# Tuning a minibinder against nucleoside 2-deoxyribosyltransferase

The target is a nucleoside 2-deoxyribosyltransferase from Enterococcaceae, an enzyme that transfers deoxyribose between nucleobases. The site combines a loop near its N-terminus with neighboring strand and helix surfaces, mixing charged side chains, small hydrophobic patches and exposed backbone.

Target sequence: MNEVGNITVYVGGGMLTAGEQFMREKEKKAISKLGLTPYAPQDDKEINDKQNQTEHTNNGLAERIFDKDTKAMIAADVLVFEISNNNIGTTAEVGQWAMIHRMAKLIDDETINELAKKPIFFHTTDIRDTDIPESGWRRSHSYNQYLIGSVLECNPKGIQSWDEIEQELINLRTKQ

Starting binder, a helical protein of 63 residues: LEFLNRLNEIQRRTVARYLYFHIAFGKEDAEEYFGPRIGSVQKVFDGLSDEEMRAVARYLLSQ

Computed backbone of the complex, before any changes:
Amino acid sequence: MNEVGNITVYVGGGMLTAGEQFMREKEKKAISKLGLTPYAPQDDKEINDKQNQTEHTNNGLAERIFDKDTKAMIAADVLVFEISNNNIGTTAEVGQWAMIHRMAKLIDDETINELAKKPIFFHTTDIRDTDIPESGWRRSHSYNQYLIGSVLECNPKGIQSWDEIEQELINLRTKQ
Amino acid sequence: LEFLNRLNEIQRRTVARYLYFHIAFGKEDAEEYFGPRIGSVQKVFDGLSDEEMRAVARYLLSQ
Repeated sequence: MNEVGNITVYVGGGMLTAGEQFMREKEKKAISKLGLTPYAPQDDKEINDKQNQTEHTNNGLAERIFDKDTKAMIAADVLVFEISNNNIGTTAEVGQWAMIHRMAKLIDDETINELAKKPIFFHTTDIRDTDIPESGWRRSHSYNQYLIGSVLECNPKGIQSWDEIEQELINLRTKQ
Repeated sequence: LEFLNRLNEIQRRTVARYLYFHIAFGKEDAEEYFGPRIGSVQKVFDGLSDEEMRAVARYLLSQ
């Protein structure tokens, strides 16, 4: 225990709008309050320093974002994603993890198998969507169906409420 | 390496992931993304070959 630190949680989701950024910060605070270590892509000053961008600092920026974010997801112990039809980047990340789960079924590889065991949770935080139905976590109205299939490949519980995800994180913390 | 037997399931997976990450991306990146969580444990693995690190990771994941 003392030789290995806390569980890290990758906080995925859109971060292009002020509302999205606010939600990522709220999620990080909630995770920190549980005693876990959150990481969100917007925390990386090297790739998100808009005030200091130059032609040189933007050279290769897409590759650096991809590289840093994929490495952060691989390194994290848990992934939590906000699902939105409007966030192509997060959708791509979810697709990557869905394919990892597929590969774990196809190829018996220790690294792929370990990555496929990483807990991944999904939620929606669109505050304008005030009527989130109680009919189950499988509600997919307004969501692209391929995205929902990718979510289910990663976690058969599908989309969960934030309270449900907090309980999942508490359960993982207790096993620590 | 006796401390490896004291790790719980999550800790064993974290250390195994560190080792595979180290093999794939190198020590500098492994220290950057895992350093705070792995701490001084990463020094135990200094000097191991890729195959030795893979063997340790397999041992941890087999528990």

All structures and binding changes here are computed rather than measured. Each round mutates the working design, the best binder so far, and is judged against it.

## Round 1: Phe21Ala

Phe21, on binder helix 2, rests against target Lys71 and Ile74. Cutting it back to alanine is predicted to destabilize the complex greatly. No reliable bound structure emerges, but the ring probably supplies nonpolar contact that a methyl group cannot. Phe21 stays.

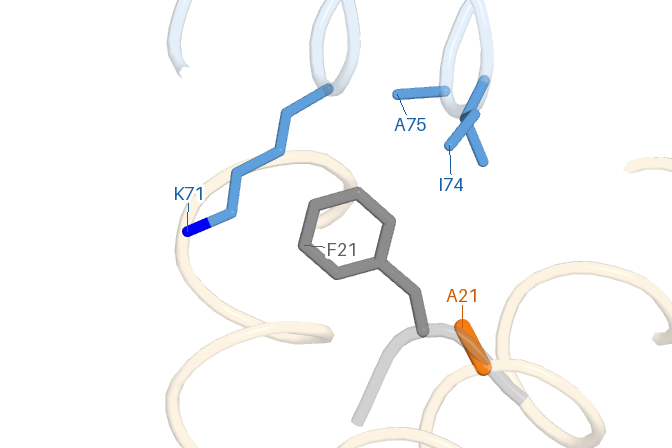
Phe21Ala beside target Lys71, Ile74 and Ala75, with the old side chain gray, the new one orange and target residues blue. Here and below, any dashes link polar atoms that lie close in one sampled model; some don't hold up in repeat predictions, and the text doesn't count them.

## Round 2: Arg13Tyr/Arg17Lys/Tyr20Thr

Along helix 2, Arg13 forms a salt bridge with target Glu114, Arg17 pairs with target Asp77 and Glu114, and Tyr20 hydrogen-bonds to target Glu110. Predicted affinity decreases sharply, and the set is dropped. The binder cannot be placed with confidence. Poorer pairing with the acidic patch is plausible, though no single mutation can be blamed.

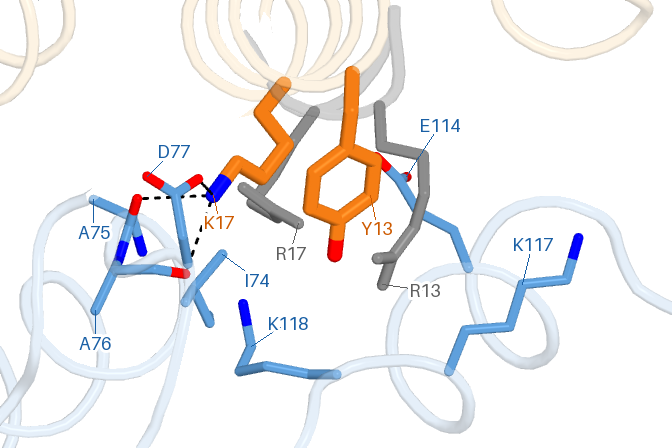
Arg17Lys and Arg13Tyr near target Asp77, Glu114 and Lys117.

## Round 3: Arg17Tyr

Besides making its salt bridges, Arg17 lies against target Ala75. Tyrosine here is computed to be highly unfavorable and is not kept. The bound geometry is uncertain, but a neutral ring presumably cannot replace a cation between carboxylates.

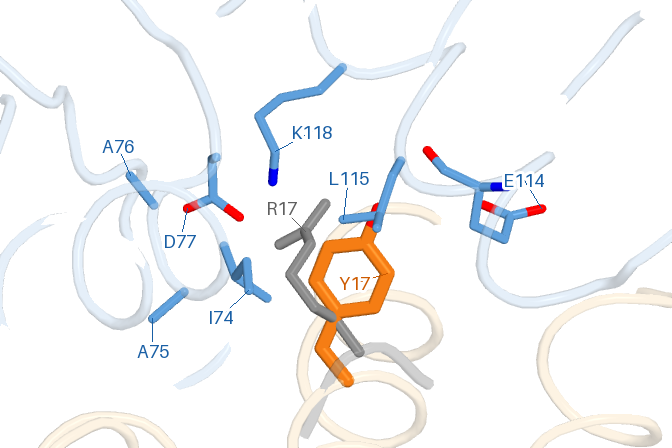
Arg17Tyr among target Ala75, Asp77 and Glu114.

## Round 4: Arg13Leu/Tyr20Met/Asp29Ser

Arg13 contacts target Glu114 and Lys117, Tyr20 meets target Glu110 and Thr111, and Asp29 on helix 3 pairs with target Lys71. The variant is predicted to bind worse and is set aside. Leu13 only grazes Glu114, Met20 touches Thr111 and Glu114, and Ser29 hydrogen-bonds to Lys71. The lost salt bridges may account for the decline.

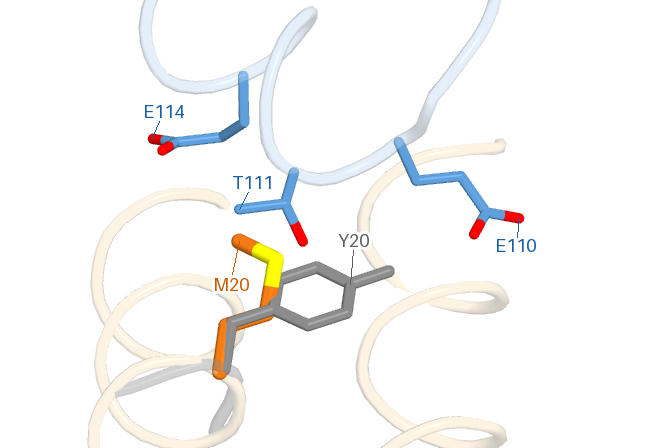
Tyr20Met beside target Glu110, Thr111 and Glu114.

## Round 5: Phe25Tyr

Phe25, on helix 2, leans on target Lys71 and Ile74. With a hydroxyl added, computed binding goes up, and Tyr25 joins the working design. The ring keeps its Lys71 contact, while binder Arg17 gains contact with Ile74 and a hydrogen bond to the backbone of target Ala76. The hydroxyl has no evident partner on the target, so the benefit may come from a small shift in how the helix sits.

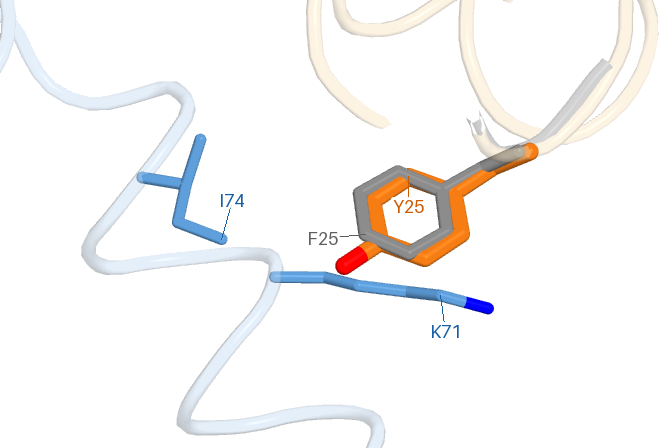
Phe25Tyr beside target Lys71 and Ile74.

## Round 6: Tyr20Leu/Phe21Ser/Pro36Lys

Tyr20 now touches target Thr111 and hydrogen-bonds to target Glu114. Phe21 covers target Lys71 and Ile74, and Pro36 on helix 3 brushes target Gly5. Mutating them together is predicted to destabilize the complex severely, so all three stay. Leu20 loses the hydrogen bond, while Ser21 and Lys36 hardly reach the target. Given round 1, losing the Phe21 ring is a likely contributor.

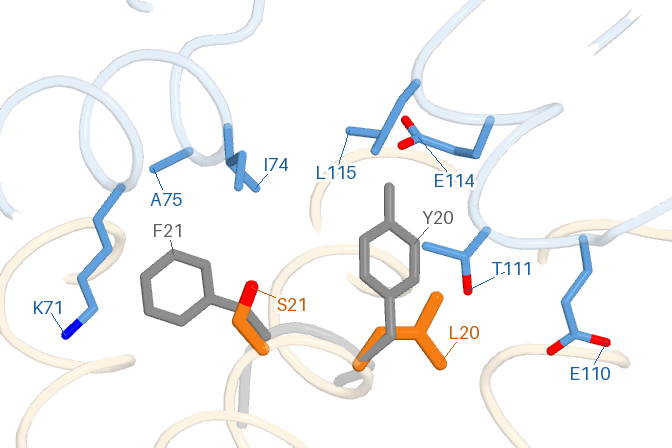
Tyr20Leu and Phe21Ser near target Lys71, Ile74, Thr111 and Glu114.

## Round 7: Arg13Val

Arg13 stretches along target Glu114 and Lys117, pairing with the glutamate. Computed binding goes down steeply with valine, which is rejected. Val13 still touches Glu114 but makes no salt bridge, suggesting that this position needs reach and positive charge.

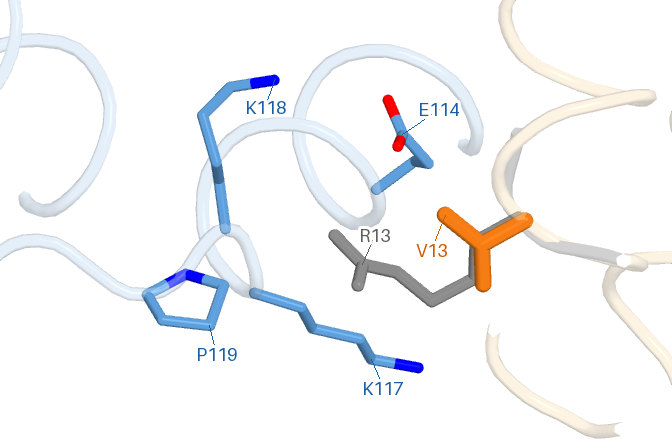
Arg13Val beside target Glu114 and Lys117.

## Round 8: Thr14Gln/Tyr20Leu/Glu31Ala

Thr14, on helix 2, hydrogen-bonds to target Asp77, and Tyr20 to target Glu114. Glu31, on helix 3, has no lasting target contact. Predicted affinity is essentially unchanged, and the working design stands. Gln14 keeps the Asp77 bond and adds others to the backbone of target Gly5 and Asn6. Leu20 gives up its hydrogen bond, however, and binder Glu32 loses its salt bridge to target Lys68. Gains and losses may cancel.

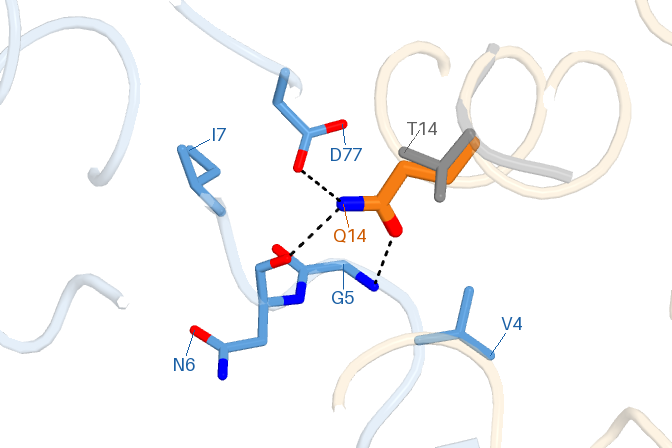
Thr14Gln near target Gly5, Asn6 and Asp77.

## Round 9: Arg17Ala

Arg17 bridges target Asp77 and Glu114 and hydrogen-bonds to the target backbone at Ala75 and Ala76. The alanine variant is predicted to bind far worse and is discarded. Ala17 makes no persistent contact. Arginine's polar network apparently outweighs any repulsion from nearby target Lys118.

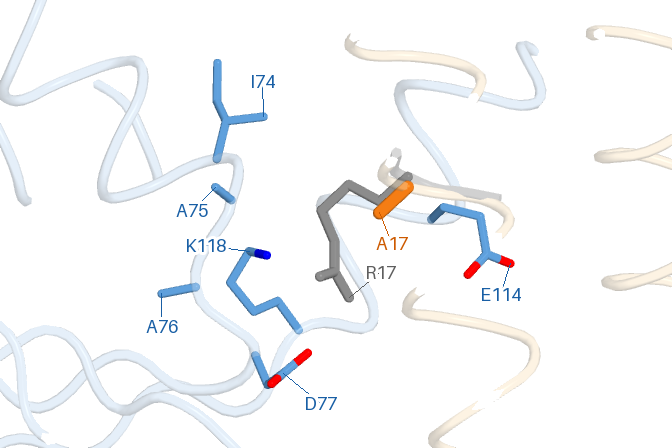
Arg17Ala among target Ala75, Ala76, Asp77, Glu114 and Lys118.

## Round 10: Phe21Met/Phe34Gln/Arg37Lys

Phe21 sits on target Lys71 and Ile74. On helix 3, Phe34 touches target Ala75, while Arg37 bonds to target Gly5, Thr8, Ala75 and Asp77. The combination is computed to be strongly unfavorable and is dropped. Most contacts survive, and Gln34 even adds a hydrogen bond to the Ala75 backbone, so the contacts explain little. Losing the aromatic rings might loosen the fit.

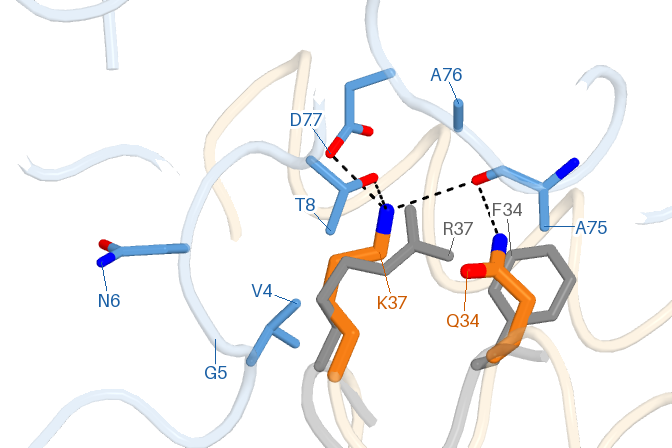
Arg37Lys and Phe34Gln near target Gly5, Thr8, Ala75 and Asp77.

## Round 11: Ile10Ala

Ile10, on helix 2, nestles against target Ile7. Alanine brings a large decrease in predicted affinity, so isoleucine remains. Ala10 merely skims target Gln176, and binder Arg17 loses contacts with target Ile74 and Ala75. Hydrophobic bulk here may help seat the whole helix.

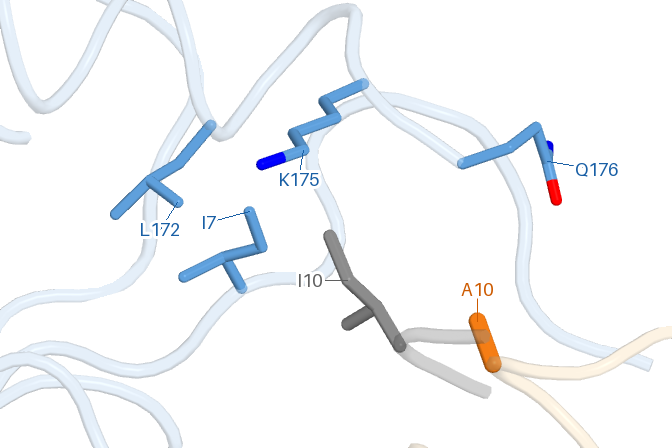
Ile10Ala near target Ile7, Leu172 and Gln176.

## Round 12: Thr14Gln/Arg37Gln/Val44Ala

Thr14 hydrogen-bonds to target Asp77, with which Arg37 forms a salt bridge. Val44, on helix 4, makes no consistent target contact. These mutations are predicted to stabilize the complex, and all enter the working design.

Gln14 again bonds to Asp77 and the backbone of target Gly5 and Asn6. Gln37 loses the salt bridge but keeps hydrogen bonds to target Gly5, Thr8 and Ala75. Binder Gln11 and the Pro36 backbone gain bonds to target Val4 and Asn6, respectively. Closer engagement of the N-terminal loop is a likely reason, although no mutation is tested alone.

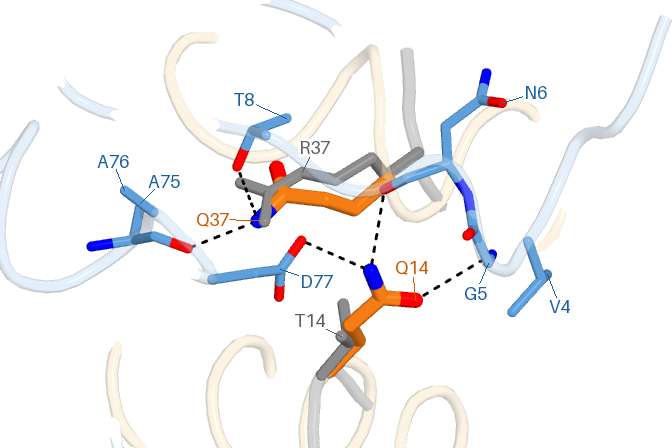
Arg37Gln and Thr14Gln near target Gly5, Asn6, Thr8 and Asp77.

## Round 13: Arg17Asn

Arg17 still links target Asp77 and Glu114 with the neighboring backbone. Computed binding goes down with asparagine, and arginine is retained. Asn17 manages only a hydrogen bond to the backbone of target Ile74. A short, neutral amide seems unable to replace the salt bridges.

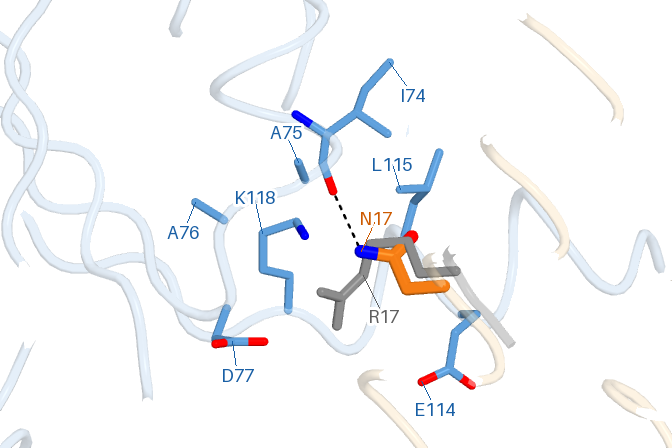
Arg17Asn among target Ile74, Asp77 and Glu114.

## Round 14: Phe3Trp/Ala30Met/Gly35Lys

Phe3 on helix 1 and Ala30 and Gly35 on helix 3 have no regular partners on the target. The variant is predicted to bind about equally well and is not adopted. Met30 reaches target Lys71 and Ile74, while Trp3 and Lys35 stay unengaged. Binder Phe21 loses its Lys71 contact, so methionine may simply redistribute the packing.

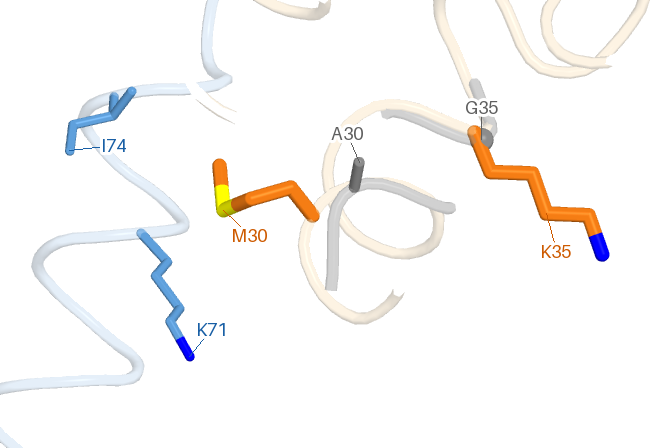
Ala30Met and Gly35Lys with target Lys71 and Ile74.

## Round 15: Tyr20Leu/Ala30Met/Ile38Leu

In this working design, Tyr20 hydrogen-bonds to target Glu110, Ala30 has no target partner, and Ile38 on helix 3 lightly touches target Glu3 and Val4. Predicted affinity decreases greatly, and the set is rejected. Leu20 keeps its packing without the hydrogen bond, Met30 meets target Lys71, and Leu38 loses touch with the target. The first two mutations appeared in neutral combinations earlier, which casts suspicion on Ile38Leu, but their costs could have been masked there.

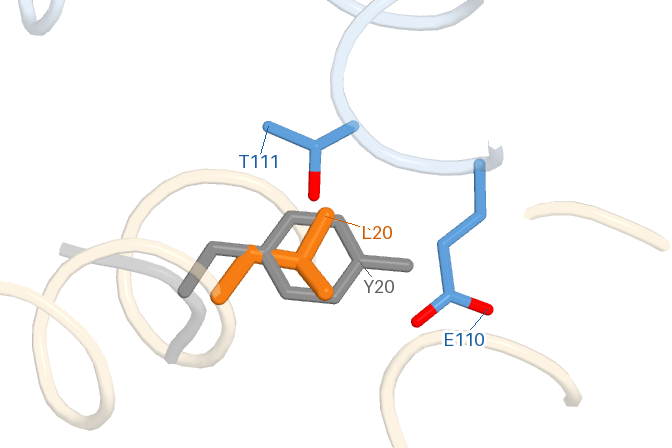
Tyr20Leu beside target Glu110 and Thr111.

## Round 16: Gln14Ile

Gln14 hydrogen-bonds to target Gly5, Asn6 and Asp77. Isoleucine is computed to be very unfavorable, so glutamine stays. Ile14 presses against target Val4 and Asp77, but its side chain cannot hydrogen-bond, probably leaving these polar groups of the target poorly satisfied.

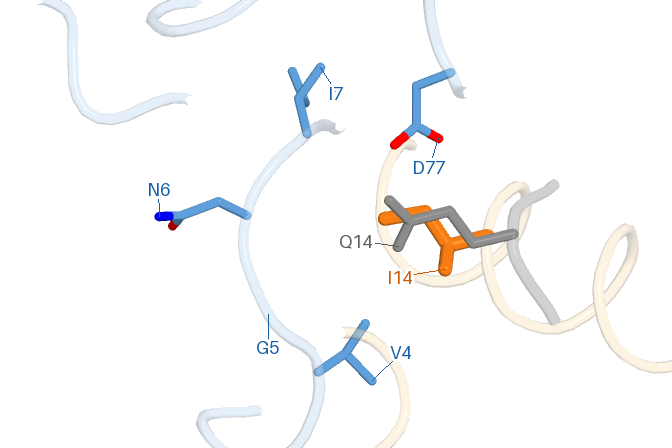
Gln14Ile near target Val4, Gly5, Asn6 and Asp77.

## The final design

The best design comes from round 12 and carries Thr14Gln/Phe25Tyr/Arg37Gln/Val44Ala. It is predicted to bind far better than the starting binder, with a confidently modelled interface.

Final sequence: LEFLNRLNEIQRRQVARYLYFHIAYGKEDAEEYFGPQIGSVQKAFDGLSDEEMRAVARYLLSQ

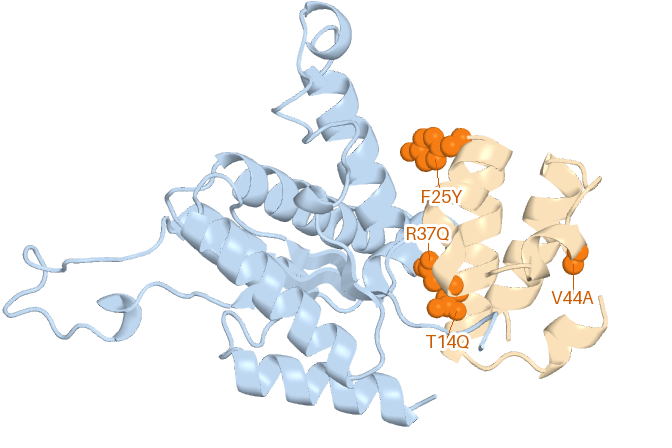
The final complex, with the target pale blue, the binder pale orange and side chains that differ from the start as orange spheres.

## What this target wants from a binder

The predictions favor an interface built on binder helix 2. Arginines at 13 and 17 pair with target Glu114, and Arg17 also engages target Asp77 and nearby backbone. Position 10 favors hydrophobic bulk, as in isoleucine, while Phe21 and Tyr25 provide aromatic cover for the target's Lys71 and Ile74 patch. At position 14, glutamine offers a long polar side chain that reaches the N-terminal loop's backbone.

Support for binder Tyr20, Asp29, Phe34, Gln37 and Ile38 is less direct, because these positions change only in combinations. The predictions argue most clearly against removing the charge at 13 or 17, shrinking 10 or 21 to alanine, and placing a branched hydrophobic side chain at 14.